# A helical minibinder against a pentatricopeptide repeat protein

The starting design is a 64-residue minibinder whose two helices lie against a pentatricopeptide repeat-containing protein from Pentapetalae. All structures and binding effects described here are computed, not measured.

Target: MMEMGVKPDHFTYATVLDTCANLVTIGLGKQIHAQIIKLELQSDVYICSTLVDMYSKYGNMYDSKLIFGKATNRDFVTWNAMICGYSQHGLGEEALQIFEDMIIENVTPKHATFISVLRACAHTGAGRKGIALFCLDVK

Starting binder: PSRAERIVEREMYALIEEVAPVARALRRARDAGDRRALRARLERLLRRLEEILKELDRIRAENQ

Here is the predicted structure of the unmutated complex.
């Protein structure tokens, strides 16, 4: 049961951010982000991954990259959100660089990651055919 | 913080707490009619929240 009369917790803020991302309420999303900074919740893993996804869905890959770069801990969701965001916005070379960094840091890609990588490979042309063939061979 | 600021902040927190369960209910809903109603409710809550946040910004600017 939610506790009334106290400041919302990081899970509640992450849910609101996710809602803003999915409904593309850009102004509100930015306002909620400002509140998160005031409450010093920005280092939370759920908050970080949700902010990356939100700005990606807004088409603001600059802010997504800044949040990603400042994160002290990056889970799979955060890595995948960056790769997917770059890939969906036609920034294939950027997506592939993040994928390579993900591998270097031993973060295991999942099905959604490979779909995004394949899209990025299609955008970048012949130089990335090896990555595309690797992704198609994944079980 | 001023009394007016505290009142608006409390309303902001209440709205944020109200959004979360509606958002979760929408994720679980399967019926198309239920989904439309929950989405409409969610959109109304988000509009109110945006207005409250603008009011809070206005109050804070006046208290500089």
């Amino acid at each position: 049961m939610m506790e009334m009369g106290v400041k919302p917790d990081h899970f509640t803020y992450a849910t609101v951010l996710d809602t803003c991302a999915n409904l593309v309420t850009i102004g509100l999303g930015k306002q909620i982000h400002a509140q998160i900074i005031k409450l010093e919740l920005q280092s939370d893993v759920y908050i970080c991954s949700t902010l990356v996804d939100m700005y990606s869905k807004y088409g603001n890959m600059y802010d997504s990259k800044l949040i990603f770069g400042k994160a002290t801990n990056r889970d799979f969701v955060t890595w995948n959100a960056m790769i997917c965001g770059y890939s969906q916005h036609g920034l294939g070379e950027e997506a592939l660089q993040i994928f390579e960094d993900m591998i270097i840091e031993n973060v295991t890609p999942k099905h959604a990651t490979f779909i995004s990588v394949l899209r990025a490979c299609a955008h970048t042309g012949a130089g990335r055919k090896g990555i595309a063939l690797f992704c198609l061979d994944v079980k | 913080p001023s009394r007016a600021e505290r009142i608006v902040e409390r309303e902001m927190y209440a709205l944020i707490e109200e959004v979360a369960p509606v958002a979760r209910a929408l994720r679980r809903a399967r019926d198309a009619g239920d989904r439309r109603a929950l989405r409409a409710r969610l959109e109304r809550l988000l509009r109110r929240l945006e207005e409250i946040l603008k009011e809070l910004d206005r109050i804070r600017a006046e208290n500089q």

Binder helix 1 covers the target loop around Pro8 and the helical face bearing Thr15 and Val16, while its Arg27 forms a salt bridge with target Asp18. Helix 2 lays a row of leucines across target Thr19, Leu23, Leu28, Gln31 and Gln35. Mutations always refer to the binder, and each design is made from, and compared with, the best design so far.

## Helix 2 and its surroundings

Arg39Asn replaces an arginine that only grazes target Leu23. The variant is predicted to bind about as tightly as the starting design and is not kept. Asparagine makes no lasting contact, suggesting that the arginine contributes little.

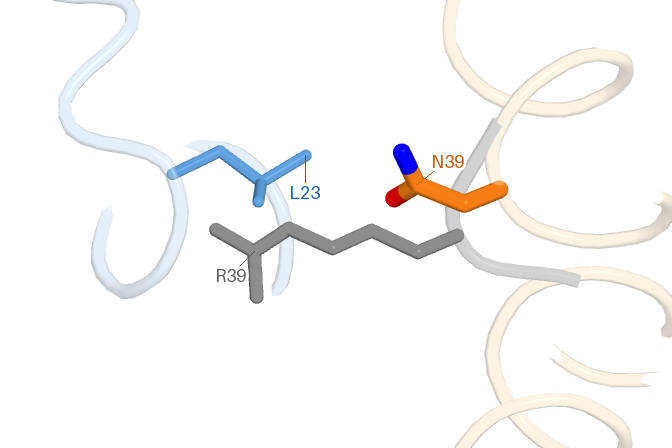
Arg39Asn beside target Leu23, with the old side chain gray, the new one orange and target residues blue. Here and below, any dashes link polar atoms that lie close in one sampled model; the description keeps to bonds found in a majority of the models.

Glu50Leu alters a residue in light contact with target Gly27, Leu28 and Gln31. It greatly weakens predicted binding, and no reliable pose emerges. The site may need a polar group that leucine lacks.

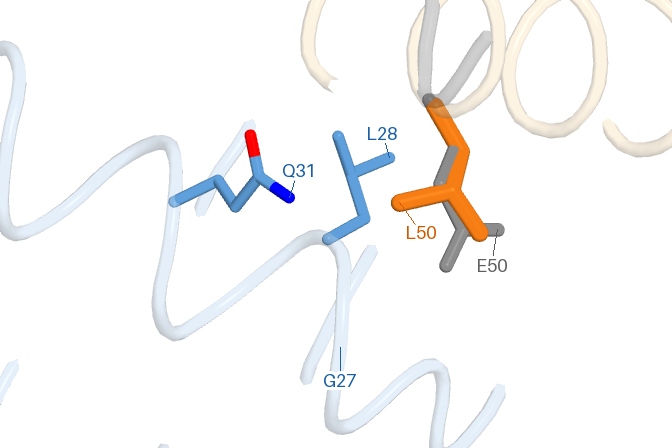
Glu50Leu with target Gly27, Leu28 and Gln31.

Arg39Lys + Leu46Phe + Leu49Phe + Glu50Met changes the same two positions, plus the leucines resting on target Leu28, one of which also meets Thr19. Predicted affinity falls sharply, and the binder cannot be placed with confidence. The rings may crowd Leu28, although losing Glu50 could be enough.

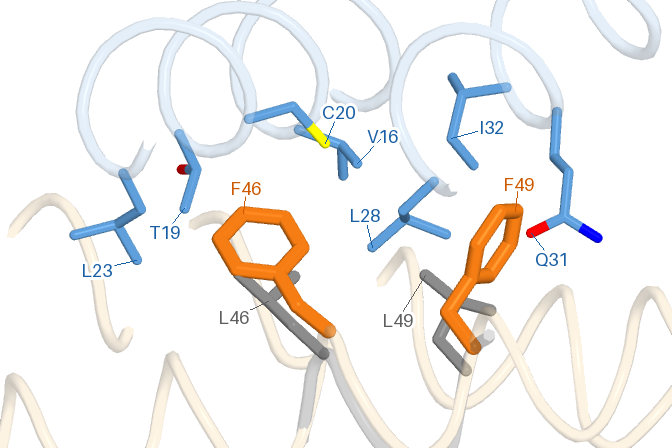
Leu46Phe and Leu49Phe overlaid on the earlier pose, near target Thr19, Leu23 and Leu28.

Glu17Thr + Arg39Trp + Glu50Ser + Leu53Tyr again changes positions 39 and 50, along with Glu17, against target Met2 and Pro8, and Leu53, against Gln31 and Gln35. The predicted effect is to weaken binding severely, leaving the pose uncertain. Added bulk and the loss of Glu50 are both possible causes.

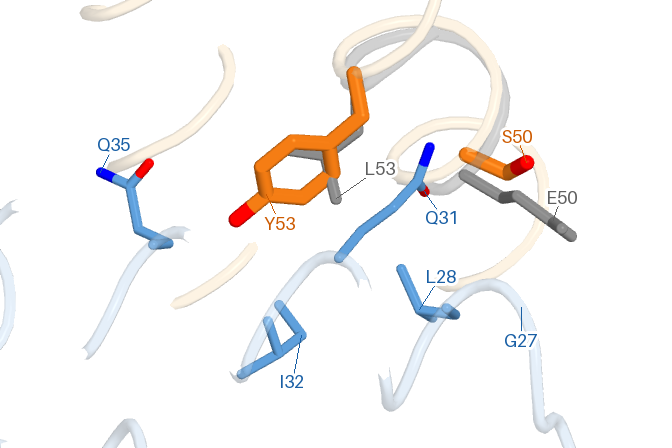
Leu53Tyr and Glu50Ser near target Leu28, Gln31 and Gln35.

## The Pro8 loop and the Leu23–Leu28 patch

Ile16Leu + Glu17Phe + Leu46Val + Leu53Ile spans both helices. Ile16 sits on target Pro8 and Tyr13, Glu17 on Met2 and Pro8, Leu46 on Thr19 and Leu28, and Leu53 on Gln31 and Gln35. The modelled interface is plausibly more stable, and all four mutations are carried forward.

Leu16 additionally reaches target Val16, and Phe17 covers Val6, Pro8 and Thr12. Val46 meets Thr25 and Leu28, while Ile53 retains Gln31. Binder Val19 gains target Thr19, and binder Glu50 now lies against target Leu28 and hydrogen-bonds to its backbone, although the Arg27 salt bridge is lost. An aromatic ring probably suits the proline-containing patch better than a carboxylate, but no single mutation can be credited.

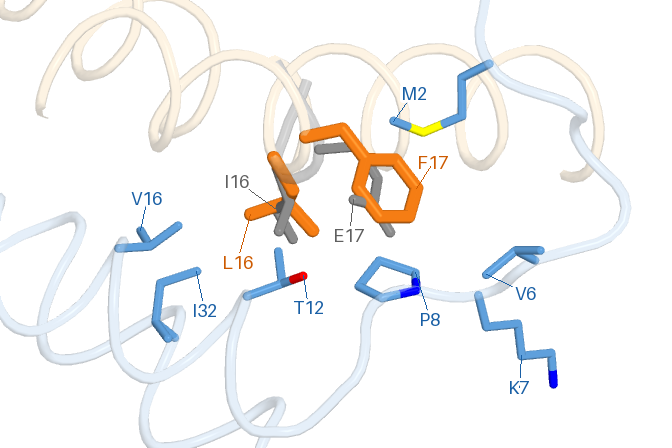
Glu17Phe and Ile16Leu with target Val6, Pro8, Thr12 and Val16.

Glu43Tyr replaces a glutamate lying against target Leu23. With it introduced, predicted affinity rises, and this becomes the best design so far. Tyrosine contacts Leu23 and Thr25 and hydrogen-bonds to the Leu23 backbone, while binder Arg39 loses close contact with that leucine. The gain likely comes from a ring that covers nonpolar surface and a hydroxyl that satisfies the backbone.

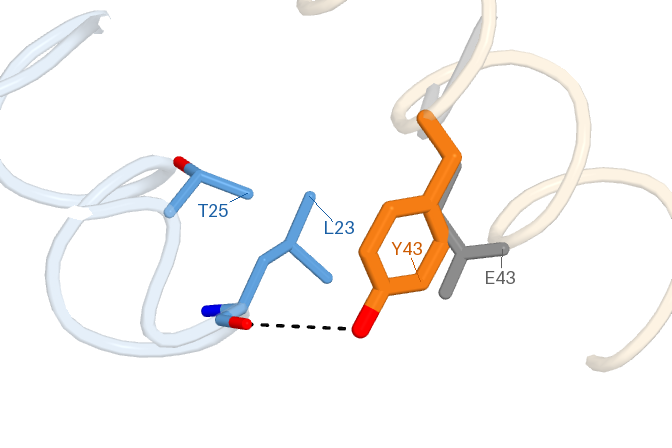
Glu43Tyr with target Leu23 and Thr25.

## The central face and the turn between helices

Val19Gln + Ala20Ser + Leu49Asn + Ile53Ser makes four nonpolar residues polar. Val19 contacts target Val16 and Thr19, Ala20 brushes Thr15, Leu49 contacts Leu28, and Ile53 contacts Gln31. The variant is predicted to bind far less tightly, without a dependable pose. Burying polar groups without partners is probably costly here.

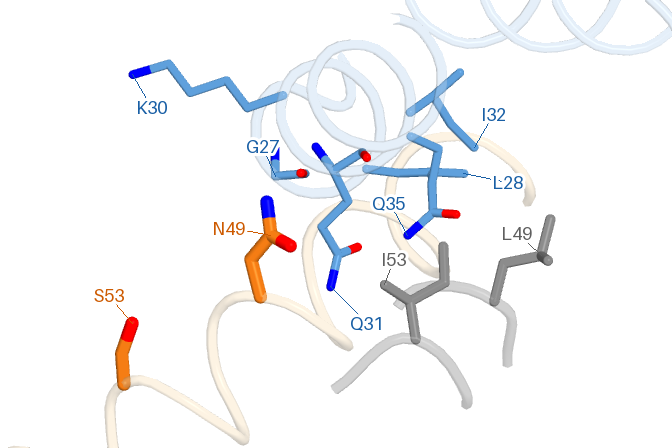
Leu49Asn and Ile53Ser overlaid on the earlier pose, near target Leu28 and Gln31.

Ala23Gly removes a methyl group from a residue that skims target Thr19. It weakens predicted binding. Glycine still skims Thr19, binder Ala20 and Arg24 settle against target Thr15, and the Arg27 salt bridge returns. These contacts do not explain the decline, which may reflect glycine's tendency to destabilize helices.

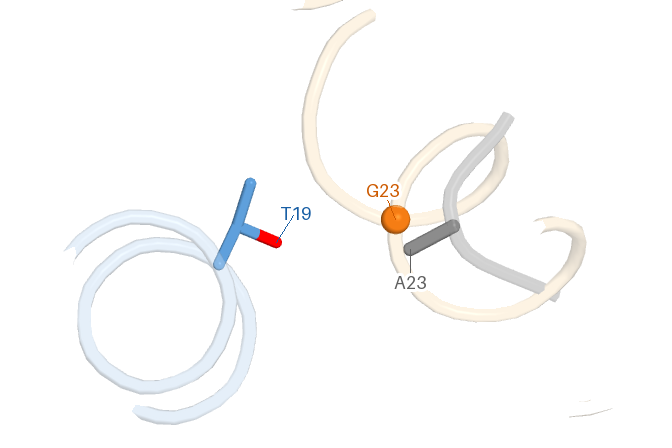
Ala23Gly beside target Thr19.

Ala32Gly makes the same exchange at the start of helix 2, where alanine has no lasting target contact. Predicted affinity holds, and the mutation is not kept. Glycine also stays clear of the target and may be easier to accommodate at a helix end.

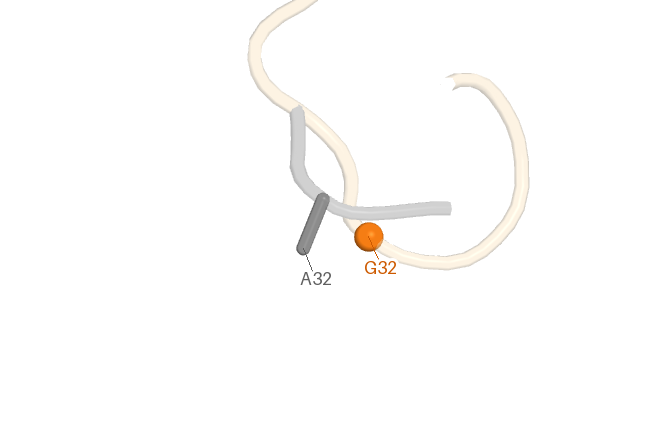
Ala32Gly, with no target residue close enough to draw.

## Side chains across both helices

Tyr13Phe + Val19Leu + Ala23Leu + Arg60Gln alters Tyr13, on target Lys7 and Pro8; Val19, on Val16 and Thr19; Ala23, beside Thr19; and Arg60, near the like-charged Lys38. The predicted result is much weaker binding, with no settled pose. Two larger side chains may overfill the space around target Thr19, though neither is tested alone.

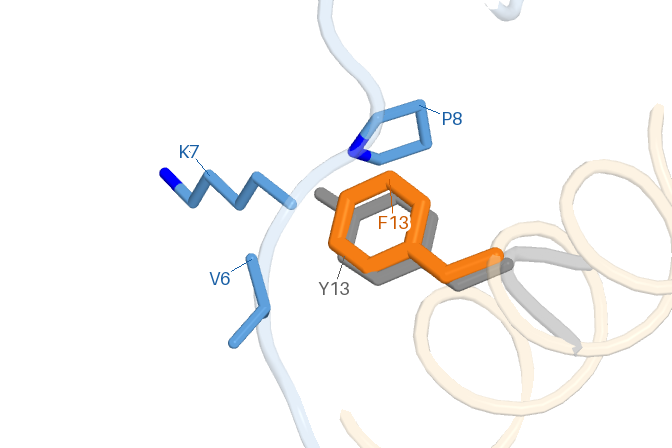
Tyr13Phe with target Val6, Lys7 and Pro8.

Leu16Tyr + Arg39Asn + Val46Leu + Glu50Ile replaces Leu16, on target Pro8, Tyr13 and Val16; Arg39, near Leu23; Val46, on Thr25 and Leu28; and Glu50, hydrogen-bonded to Leu28 and Gln31. The modelled interface is plausibly far less stable, and its geometry is unresolved. Asn39 and Leu46 were each accommodated earlier, making tyrosine's bulk or the missing glutamate the likelier causes.

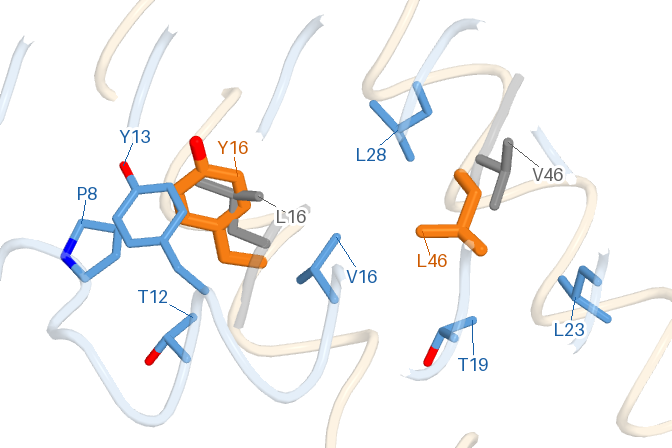
Leu16Tyr and Val46Leu overlaid on the earlier pose, near target Pro8, Tyr13, Val16 and Leu28.

Glu50Gln exchanges the carboxylate that bonds to the target Leu28 backbone for a similarly sized amide. Predicted affinity falls. Glutamine still contacts Leu28 and Gln31 and keeps the main-chain hydrogen bond to Gln31, but the bond to Leu28 disappears. This suggests that the site prefers a charged hydrogen-bond acceptor, consistent with the earlier replacements of Glu50.

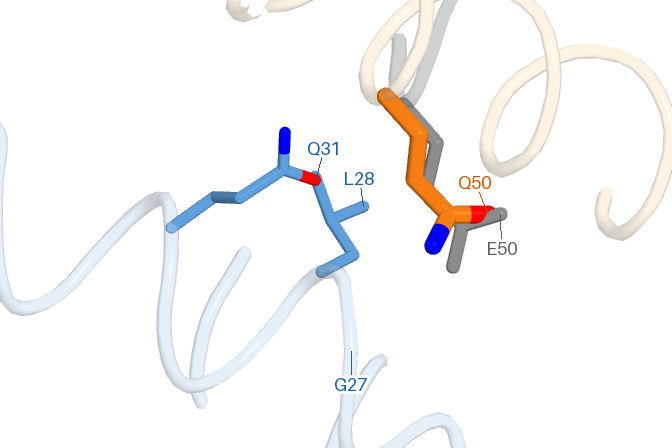
Glu50Gln with target Gly27, Leu28 and Gln31.

Tyr13Asn + Arg39Met + Leu42Ala + Asp57Asn removes Tyr13 from target Lys7 and Pro8 and Leu42 from Thr19 and Leu23, along with light contacts from Arg39 to Leu23 and Asp57 to Gln35. The variant is predicted to bind far less tightly, in a shifted pose.

Asn13 only grazes target Gln35, Met39 and Ala42 make faint contacts around Thr19, and Asn57 has no steady partner. Binder Val19 and Ala20 move toward the Pro8 loop as Leu16 and Phe17 lose part of their grip. Shrinking Tyr13 and Leu42 probably removes supports that hold the helices in register.

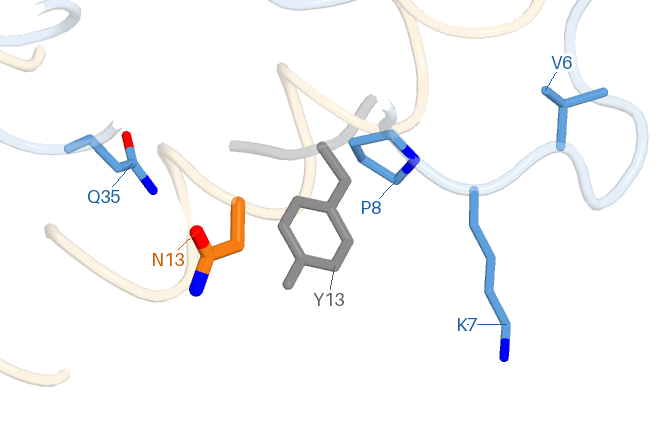
Tyr13Asn with target Val6, Lys7, Pro8 and Gln35.

## The Gln35–Lys38 edge and neighboring contacts

Arg60Gln, now alone, removes the positive charge near target Lys38. It has essentially no effect on predicted binding and is not kept. Glutamine hydrogen-bonds to Lys38, but such an exposed pairing may gain little in competition with water.

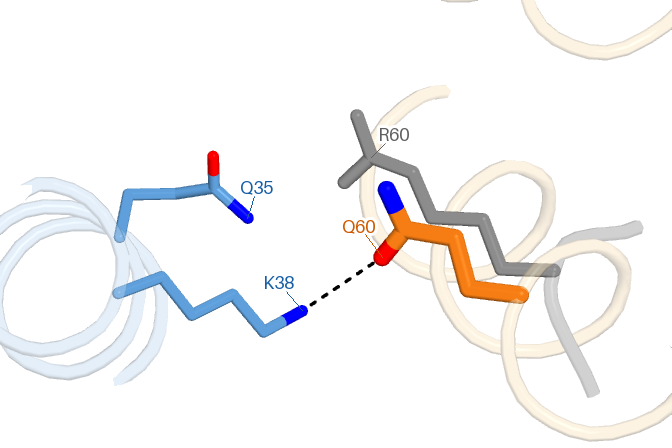
Arg60Gln with target Gln35 and Lys38.

Tyr13Met + Ala20Lys + Leu42Tyr + Ile53Val changes Tyr13, on target Lys7 and Pro8; Ala20, near Thr15; Leu42, on Thr19 and Leu23; and Ile53, on Gln31. Predicted affinity drops steeply, with no trustworthy pose. Lys20 and Tyr42 may be too large, while Met13 and Val53 may cover too little surface.

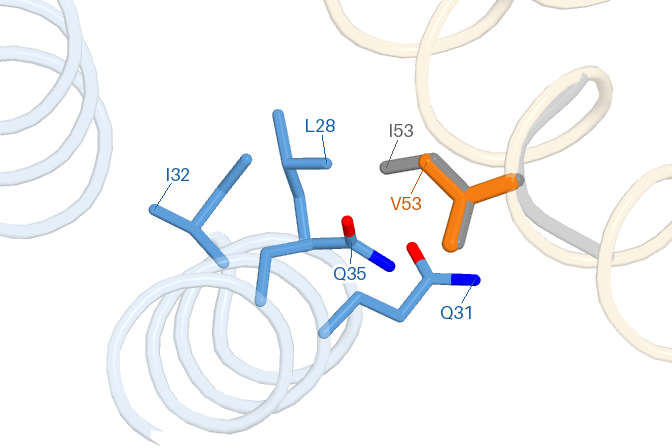
Ile53Val overlaid on the earlier pose, near target Leu28, Gln31 and Gln35.

Met12Asn replaces a methionine that now only brushes target Gln35. The computed effect is to weaken binding greatly, and no convincing complex forms. So light a contact does not explain this; asparagine may disturb helix 1 or its packing against helix 2.

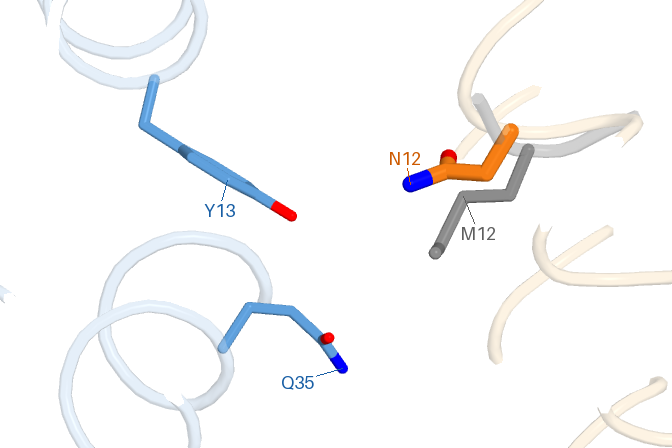
Met12Asn overlaid on the earlier pose, with target Tyr13 and Gln35.

Leu16Asn + Phe17Leu + Leu49Lys + Lys54Thr alters Leu16 and Phe17, which together cover the target's Pro8 region; Leu49, on Leu28; and Lys54, just reaching Gln31. The modelled interface is plausibly much less stable, and the binder's position is uncertain. Placing an amide and a charge in nonpolar sites is a likely cause, though the lost ring may also matter.

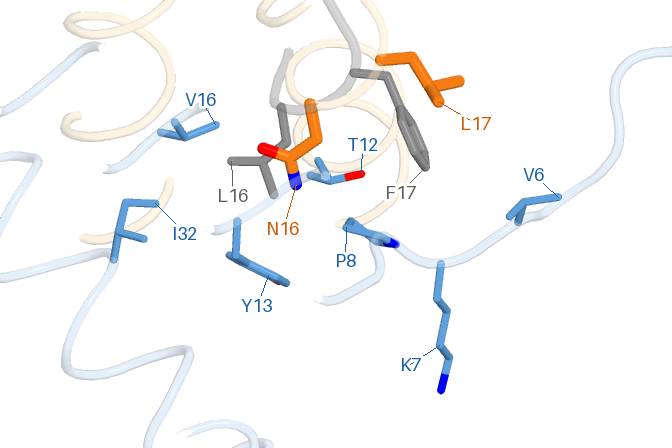
Phe17Leu and Leu16Asn overlaid on the earlier pose, near target Pro8, Thr12, Tyr13 and Val16.

## What the target favors

The best design overall carries Ile16Leu + Glu17Phe + Glu43Tyr + Leu46Val + Leu53Ile. It is predicted to bind far better than the starting design, with a confidently modelled interface.

Final binder: PSRAERIVEREMYALLFEVAPVARALRRARDAGDRRALRARLYRLVRRLEEIIKELDRIRAENQ

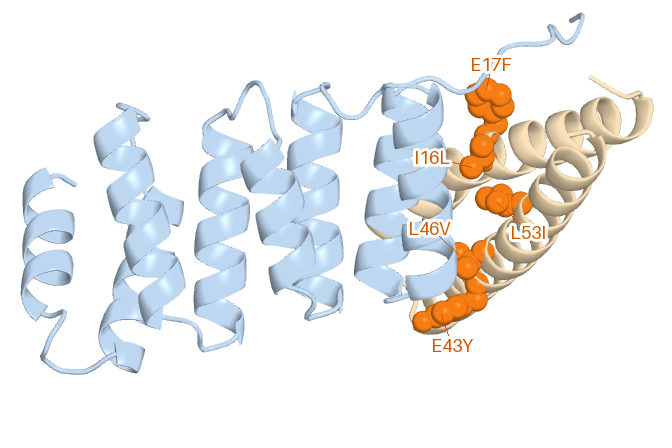
The final complex, with the target pale blue, the binder pale orange and the mutated side chains as orange spheres.

On helix 1, the predictions favor aromatic residues at binder positions 13 and 17 against the target's Pro8 loop, with leucine at 16 and valine at 19 covering target Val16. On helix 2, they favor aliphatic residues at 42, 46, 49 and 53 along target Thr19, Leu23, Leu28 and Gln31. Most of these preferences rest on grouped mutations. Single mutations support tyrosine at 43 and glutamate at 50, which hydrogen-bond to the target backbone at Leu23 and Leu28, respectively.

Binder positions 32, 39 and 60 tolerate the single changes tried, without predicted gain. The predictions argue against replacing Glu50, putting asparagine at 12 or glycine at 23, and, less directly, introducing polar or much bulkier side chains into the central nonpolar face.